# Mutating a minibinder against the TRUD domain

The target is the TRUD domain of the probable tRNA pseudouridine synthase D from Thermococcus sibiricus.

Target sequence: GFPNYFGSQRFGERRVINHEVGKLLLKGDFEGAALKFLGEYTGDMTGDEARKDFLKTGDVEKALEEFPNFLRYERAMLYKYRETRSWKKAFAVLPRPIVRIFIHSYQSYLFNKALSRRIEEGLSLNEALSGDIVCQVKKGLPIRNKTFKVTERSLKFVNERVKRGEAMVTGPVFGFASRLADGPMGKIEREILDEEGIDLNGFKMKQLPILAEAGGRRELLIK

Starting binder sequence: MRKKVFELLKEDPDKAFDYLLDSAIKQAGGKATAKQIFDVAWNAKMEAHEGEGADKLTKEDRMEKIIEALKPFMKKIGAELNDD

Backbone model:
């Protein structure tokens, strides 16, 4: 099996910014999120001069003249901001699947971080530790909502099932209803939340509830 | 044990299951029955969300099915699922 990282498309192929926009949205920094999404540029893409100019001036009228038509979401946000002077409302004008990509990208980034941290600490991906959260597996498919927390008393029984492919060790997809592990994995999960300066309740997205994410668990290995 | 399980069920069905399973295995005390209890509870958790009519069950109904599956094995070790 292989580490079950979220792939690069989750973060943006050339402008690798989706998870950063997501973090800013999670923290309620809608202006910062907008500046990142509209203004971050690589230097070699169509539209980069418009992004650069917007970062320098904040001039929405000029941005609407300069942003190419194919940057439909950026332009929609600029129109809405011009109308309302609210970056929160500007994000809300985007189709729900599109705006949710930012939060999902940040969740994916955090999962990948937790997975990497577990590997760096030399902790097994295919053997449970006490405190881990495992999910049940049926017909080779992990069932991410049938989870339980491993204890010292159940550890050997759980690992017999992991060996048979009937359970899988999981990592966190952080959200307002996600369970945190205990033991070494739980320490990793809590350290990441502390380092990022976030908490699970932030995923309720009180200022923009259409972006709320309950979270869950994701298996650490893929075949 | 039962009272605590249903208190936890109001919060999180998985947390309630975790408590039930760990408590039951603890009462088995490392006997061969501990593995049987684990296996029965594990399979019952899987099956509580499967089968005809499963999507119409409340979380309380699902937990009752798991508890009922465990009762014969708990009696075998002289243990009870009730509070006392």
């Amino acid at each position: 099996g292989f580490p079950n990282y979220f792939g690069s498309q989750r973060f943006g192929e050339r402008r690798v910014i989706n998870h950063e926009v997501g973090k800013l949205l999670l923290k309620g920094d809608f202006e910062g999120a907008a500046l990142k999404f509209l203004g971050e540029y690589t230097g070699d893409m169509t539209g980069d001069e418009a992004r650069k100019d917007f970062l320098k001036t904040g001039d929405v009228e000029k941005a609407l003249e300069e942003f190419p038509n194919f940057l439909r979401y950026e332009r929609a946000m600029l129109y809405k901001y011009r109308e309302t002077r609210s970056w929160k409302k500007a994000f809300a004008v985007l189709p729900r699947p599109i705006v949710r990509i930012f939060i999902h990208s940040y969740q994916s980034y955090l999962f990948n971080k937790a997975l990497s941290r577990r590997i760096e600490e030399g902790l097994s991906l295919n053997e449970a530790l006490s405190g881990d959260i495992v999910c049940q597996v049926k017909k080779g498919l992990p069932i991410r909502n049938k989870t339980f927390k491993v204890t010292e008393r159940s550890l050997k029984f759980v690992n017999e099932r992991v060996k048979r492919g009937e359970a899988m060790v999981t990592g966190p997809v952080f959200g307002f209803a996600s369970r945190l592990a205990d033991g070494p994995m739980g320490k990793i999960e809590r350290e990441i939340l502390d380092e990022e300066g976030i908490d699970l309740n932030g995923f309720k997205m009180k200022q923009l509830p259409i972006l709320a994410e309950a979270g869950g668990r994701r298996e650490l290995l893929i075949k | 044990m039962r009272k605590k399980v249903f208190e936890l069920l109001k919060e999180d069905p998985d947390k309630a299951f975790d408590y039930l399973l760990d408590s039951a295995i603890k009462q088995a005390g490392g006997k061969a029955t501990a593995k049987q209890i684990f296996d029965v509870a594990w399979n019952a958790k899987m099956e509580a969300h499967e089968g005809e009519g499963a999507d119409k069950l409340t979380k309380e109904d699902r937990m009752e099915k798991i508890i009922e599956a465990l009762k014969p094995f708990m009696k075998k070790i002289g243990a009870e699922l009730n509070d006392d």

All structures and binding effects here are computed predictions, which only experiments could confirm.

## 1. N43D

Let's talk about N43D. It leaves predicted binding about the same. In binder helix 3, N43 only grazes target R161, whereas aspartate forms a salt bridge with it. The charges are complementary, but the new pair brings no clear gain, and the starting binder remains the parent sequence.

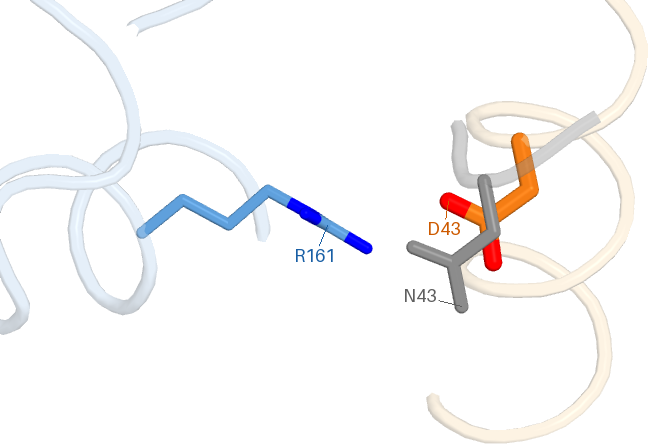
N43D beside target R161, with the old side chain in gray, the new one in orange and target residues in blue. Only one of the repeated predictions is pictured each time, with dashes for its possible hydrogen bonds; a bond that most other predictions lack is treated as absent in the text.

## 2. K35M and D39Y

One would expect the K35M/D39Y variant to bind far more weakly than the parent sequence. In helix 3, K35 rests against target F157 and D39 forms a salt bridge with target R161. The mutant cannot be placed reliably on the target. Losing the bridge is a plausible cause, though the mutations are not separated. Neither is kept.

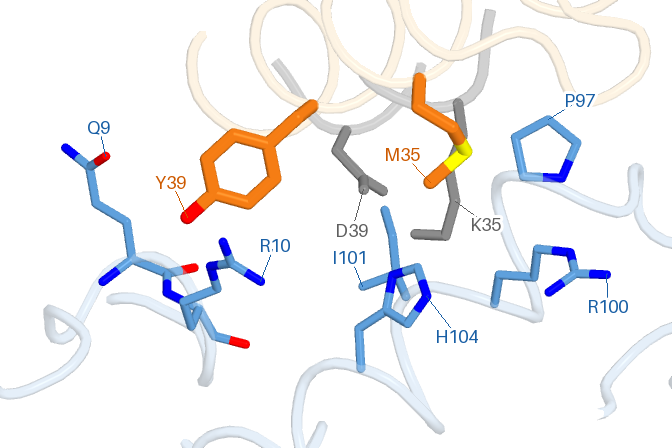
K35M and D39Y, with the old binder laid onto the new pose near target Q9, R10, R100 and H104.

## 3. D14N and I25Y

Summary for D14N with I25Y: predicted binding holds about level. In helix 2, asparagine 14 trades a hydrogen bond to target T147 for bonds to target R179 and the K149 backbone. I25 lies against target R153, S154 and F157, while tyrosine only brushes R153. Gains and losses may cancel, and the parent sequence stays.

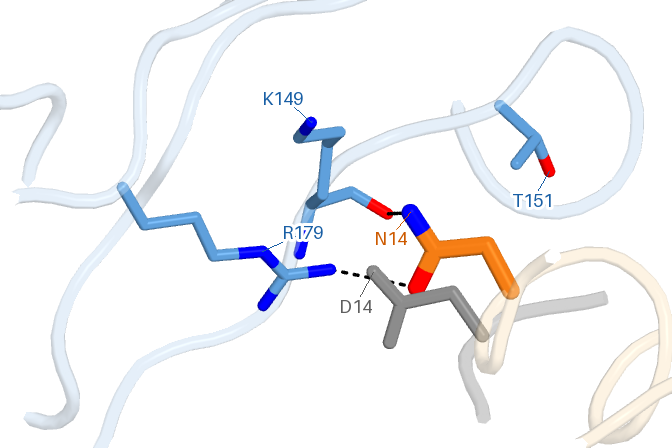
D14N, with the old binder laid onto the new pose near target K149, T151 and R179.

## 4. K35G

Let's talk about K35G. It is predicted to help binding. Glycine gives up most of the lysine's contact with target F157, and the binder shifts. Its D14 gains a salt bridge to target R179, and its D18 hydrogen-bonds to target T151 instead of the K149 backbone. The benefit may come from this repositioning, or from removing a positive charge beside an arginine-rich target helix. This design becomes the parent sequence.

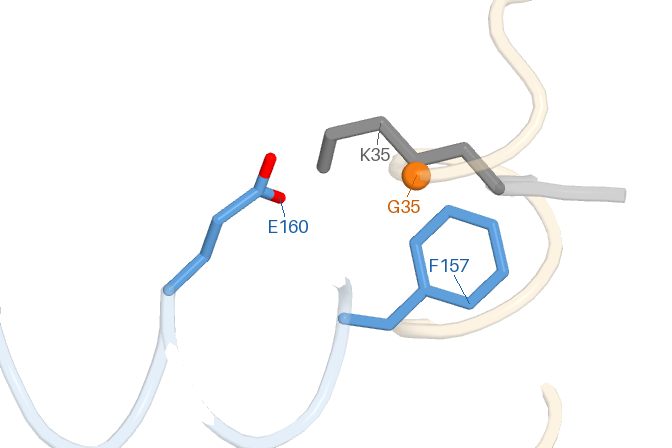
K35G beside target F157 and E160.

## 5. A34P and W42F

One would expect the A34P/W42F variant to bind more tightly than the parent sequence. Proline keeps the alanine's contact with target F157 and may steady the start of helix 3. The smaller ring at 42 lets go of target V134 and A167 but retains Q136, F148 and R161, while binder N43 gains a hydrogen bond to target Q136. Neither mutation can be credited alone, and both carry forward.

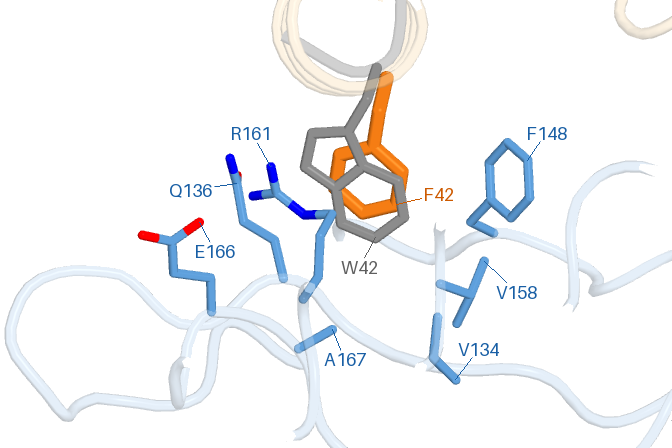
W42F among target V134, Q136, F148, R161 and A167.

## 6. M46L

Summary for M46L: predicted binding moves sharply downward. In helix 3, M46 lies across target Q136, K146, T147 and F148. Leucine misses T147, and binder F42 loses touch with target Q136. Both side chains are hydrophobic, so the flexible, unbranched shape of methionine probably matters here. M46 stays.

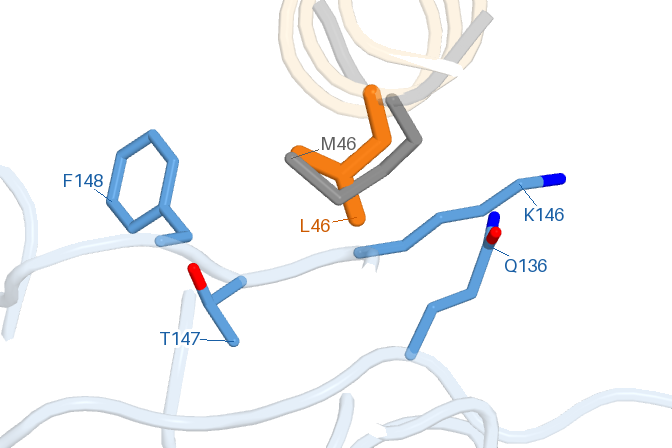
M46L against target Q136, K146, T147 and F148.

## 7. G35F and D39Y

Let's talk about G35F with D39Y. The pair badly hurts predicted binding. In the parent sequence, G35 skims target F157 and E160, and D39 forms salt bridges with target R161 and R164. With aromatic rings at both positions, no dependable binding arrangement emerges. Lost charge pairing, added bulk or both could be responsible, and the design is dropped.

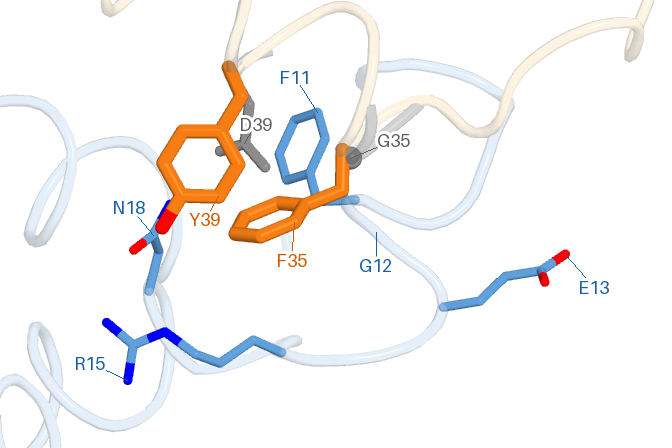
G35F and D39Y, with the old binder laid onto the new pose near target F11, E13 and R15.

## 8. K45L and M46L

One would expect the K45L/M46L variant to bind much more weakly than the parent sequence. In helix 3, L45 preserves the lysine's contact with target F148, but L46 no longer reaches that ring. Binder F38 also comes away from target V158 and R161. M46L is damaging by itself, so it may account for the loss without any contribution from K45L. Neither is kept.

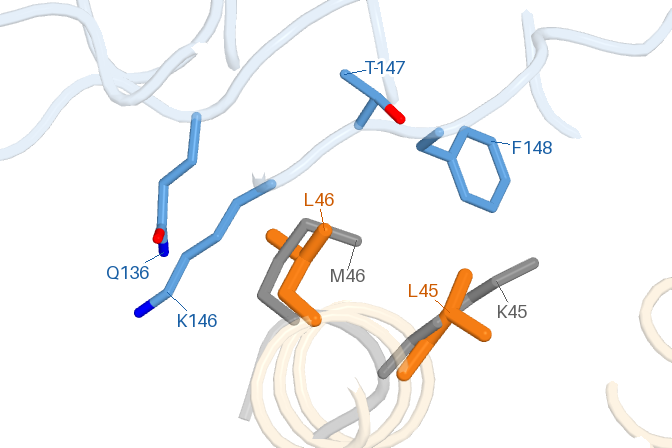
K45L and M46L beside target Q136, K146, T147 and F148.

## 9. G35V and D39I

Summary for G35V with D39I: predicted binding falls steeply. The binder's placement becomes uncertain, so its new contacts cannot be read. Isoleucine cannot replace the salt bridges from D39 to target R161 and R164, and both new residues are beta-branched, which tends to disfavor a helix. Either effect could contribute. The parent sequence stands.

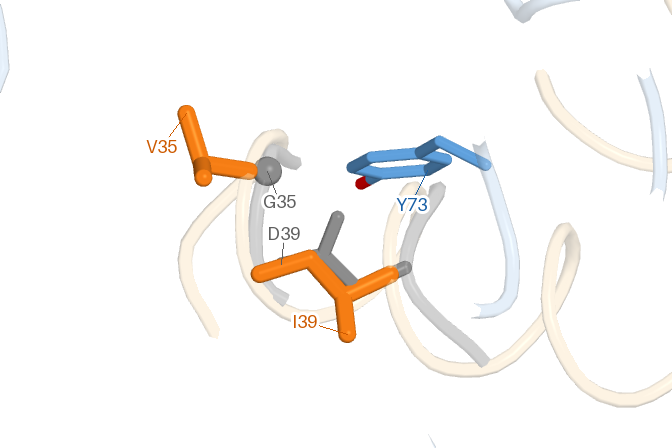
G35V and D39I, with the old binder laid onto the new pose near target Y73.

## 10. S23A and N43D

Let's talk about S23A with N43D. The pair helps predicted binding slightly. Binder position 43 exchanges hydrogen bonds to target Q136 and R161 for a salt bridge with R161. Position 23 has no lasting target contact before or after, although alanine may stabilize helix 2. N43D alone is neutral in the starting binder, so the gain could reflect S23A or the changed background. Both mutations join the parent sequence.

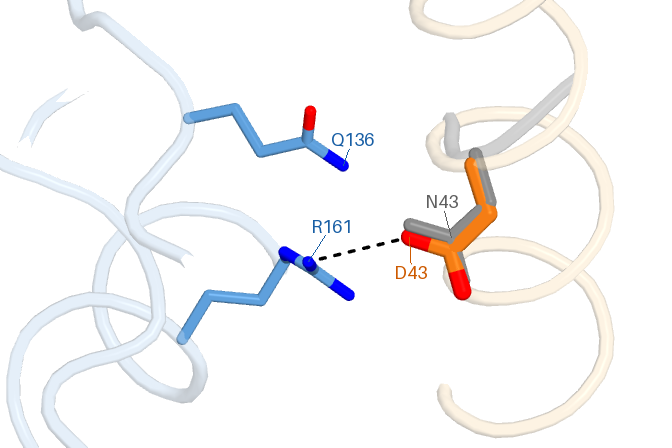
N43D beside target Q136 and R161.

## 11. D14A

One would expect the D14A variant to bind far more weakly than the parent sequence. Binder D14 forms a salt bridge with target R179, and with alanine there the complex has no trustworthy geometry. Since asparagine is tolerated in design 3, this site may need a polar group more than the charge itself. D14 stays.

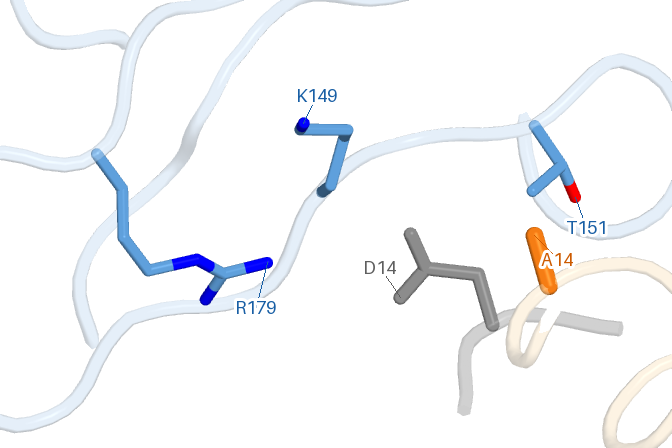
D14A near target K149, T151 and R179.

## 12. G35Q

Summary for G35Q: predicted binding edges upward. Glycine hardly reaches target F157 and E160, whereas glutamine lies against both and hydrogen-bonds to the F157 backbone. It seems to restore contact without bringing back the original lysine's positive charge. Q35 carries forward.

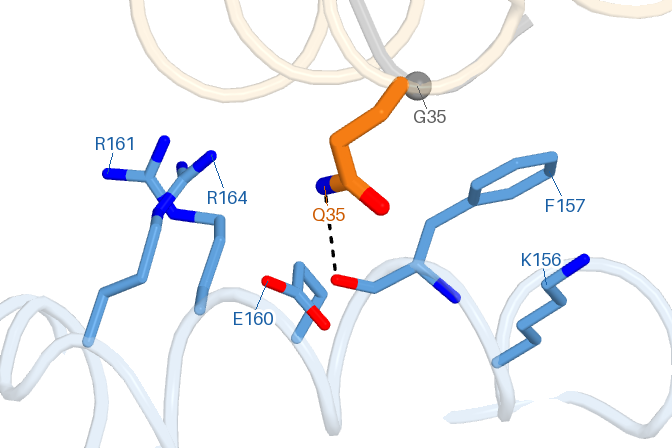
G35Q beside target F157, E160, R161 and R164.

## 13. M46Q and H49A

Let's talk about M46Q with H49A. Together they greatly weaken predicted binding. Glutamine still touches target Q136 and K146 and hydrogen-bonds to the T147 backbone, but it loses F148. Binder E47 also loses its salt bridges to target K138 and K146. Position 49, late in helix 3, makes no persistent contact as either residue, so M46Q is the likelier cause. The design is set aside.

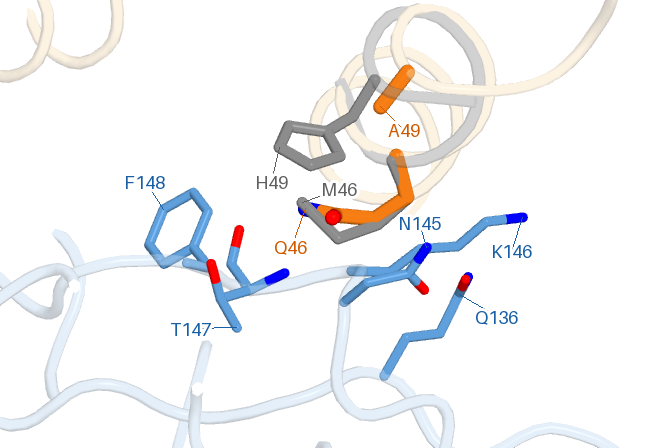
M46Q and H49A near target Q136, K146, T147 and F148.

## 14. P34E

One would expect the P34E variant to bind about as tightly as the parent sequence. Glutamate keeps the contact with target F157 and adds a salt bridge to target K156, while binder E47 loses its bridge to target K146. One charge pair may simply offset the other. P34 stays.

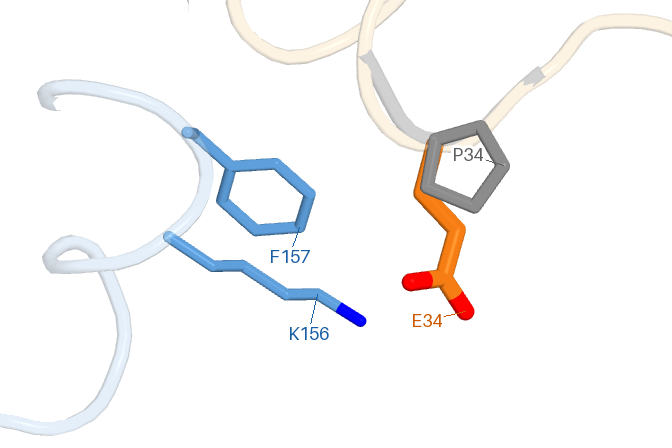
P34E beside target K156 and F157.

## 15. M46Q

Summary for M46Q alone: predicted binding drops a long way. Glutamine retains target Q136 and K146 but loses T147 and F148, and binder E47 no longer pairs with target K146. The loss thus occurs without H49A. Glutamine is close to methionine in length, but its polar amide is probably a poor partner for the F148 ring. The mutation is not kept.

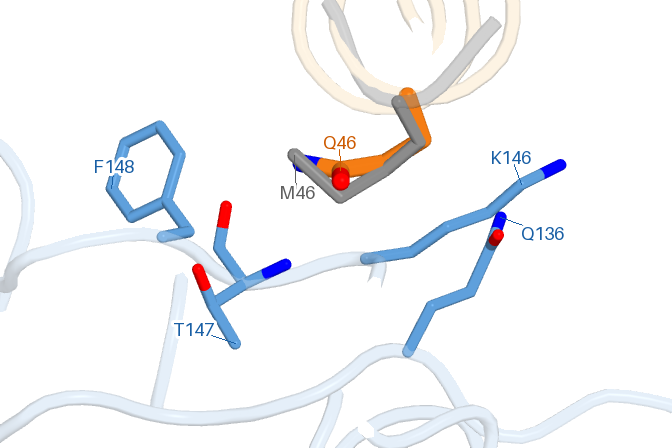
M46Q beside target Q136, K146, T147 and F148.

## 16. D14F and Q35K

Let's talk about D14F with Q35K. The pair severely hurts predicted binding. Binder D14, which only brushes the target in this parent sequence, becomes a ring resting on target F148, K149 and R179. Lysine at 35 still meets target F157 and E160, but loses the backbone hydrogen bond and puts a positive charge near target R164. Repulsion there, lost polarity at 14 or both may outweigh the added packing. Neither mutation is kept.

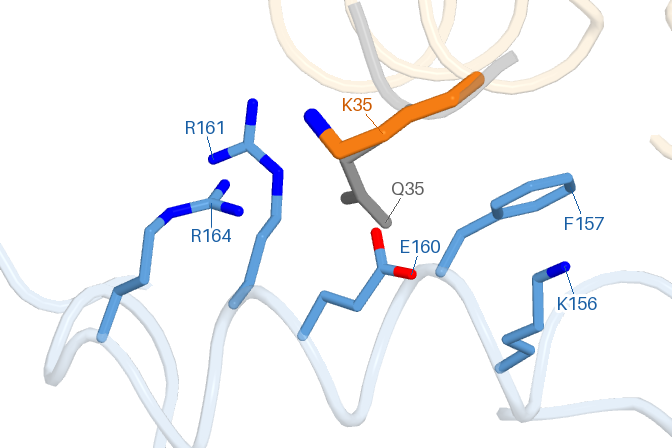
Q35K beside target F157, E160 and R164.

## 17. F42W

One would expect the F42W variant to bind roughly as tightly as the parent sequence. Tryptophan regains target V134 and A167, while binder F38, M46 and E47 lose contact with target S154, T147 and K138, respectively. Either ring appears to serve, which suggests that W42F alone may not explain the gain in design 5. F42 stays.

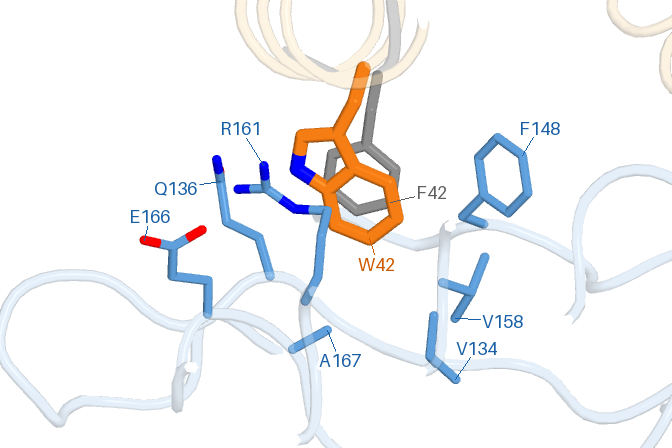
F42W among target V134, Q136, F148, R161 and A167.

## What the target wants from a binder

Design 12 is the best overall. It carries S23A, A34P, K35Q, W42F and N43D, and is predicted to bind far better than the starting binder, with a confidently modelled interface.

Final binder sequence: MRKKVFELLKEDPDKAFDYLLDAAIKQAGGKATPQQIFDVAFDAKMEAHEGEGADKLTKEDRMEKIIEALKPFMKKIGAELNDD

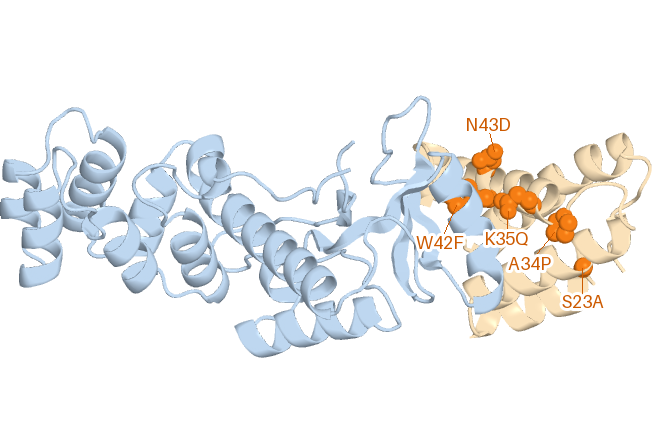
The whole final complex, with the target in pale blue, the binder in pale orange and side chains that differ from the start as orange spheres.

The predictions favor a hydrophobic center over target F148 and F157. Binder F17, F42 and M46 meet F148, L21 and P34 meet F157, and F38 spans both, although F17, L21 and F38 are untested by mutation. Position 42 accepts phenylalanine or tryptophan, and position 34 accepts proline or glutamate. Position 46 strongly prefers methionine to branched leucine or polar glutamine.

Around that center, the target is rich in positive charge, and the favored binder answers with acidic side chains: D22 for target R153, D39 and D43 for target R161, D39 also for target R164, and E47 and E50 for target K146. A small polar residue suits binder position 14, and neutral glutamine does best at 35.

The predictions argue against lysine at 35, alanine at 14, and leucine or glutamine at 46. They also discourage phenylalanine at 14 and tyrosine or isoleucine at 39, though that evidence always comes with a second mutation at 35. An added salt bridge or a larger contact surface does not by itself ensure better predicted binding.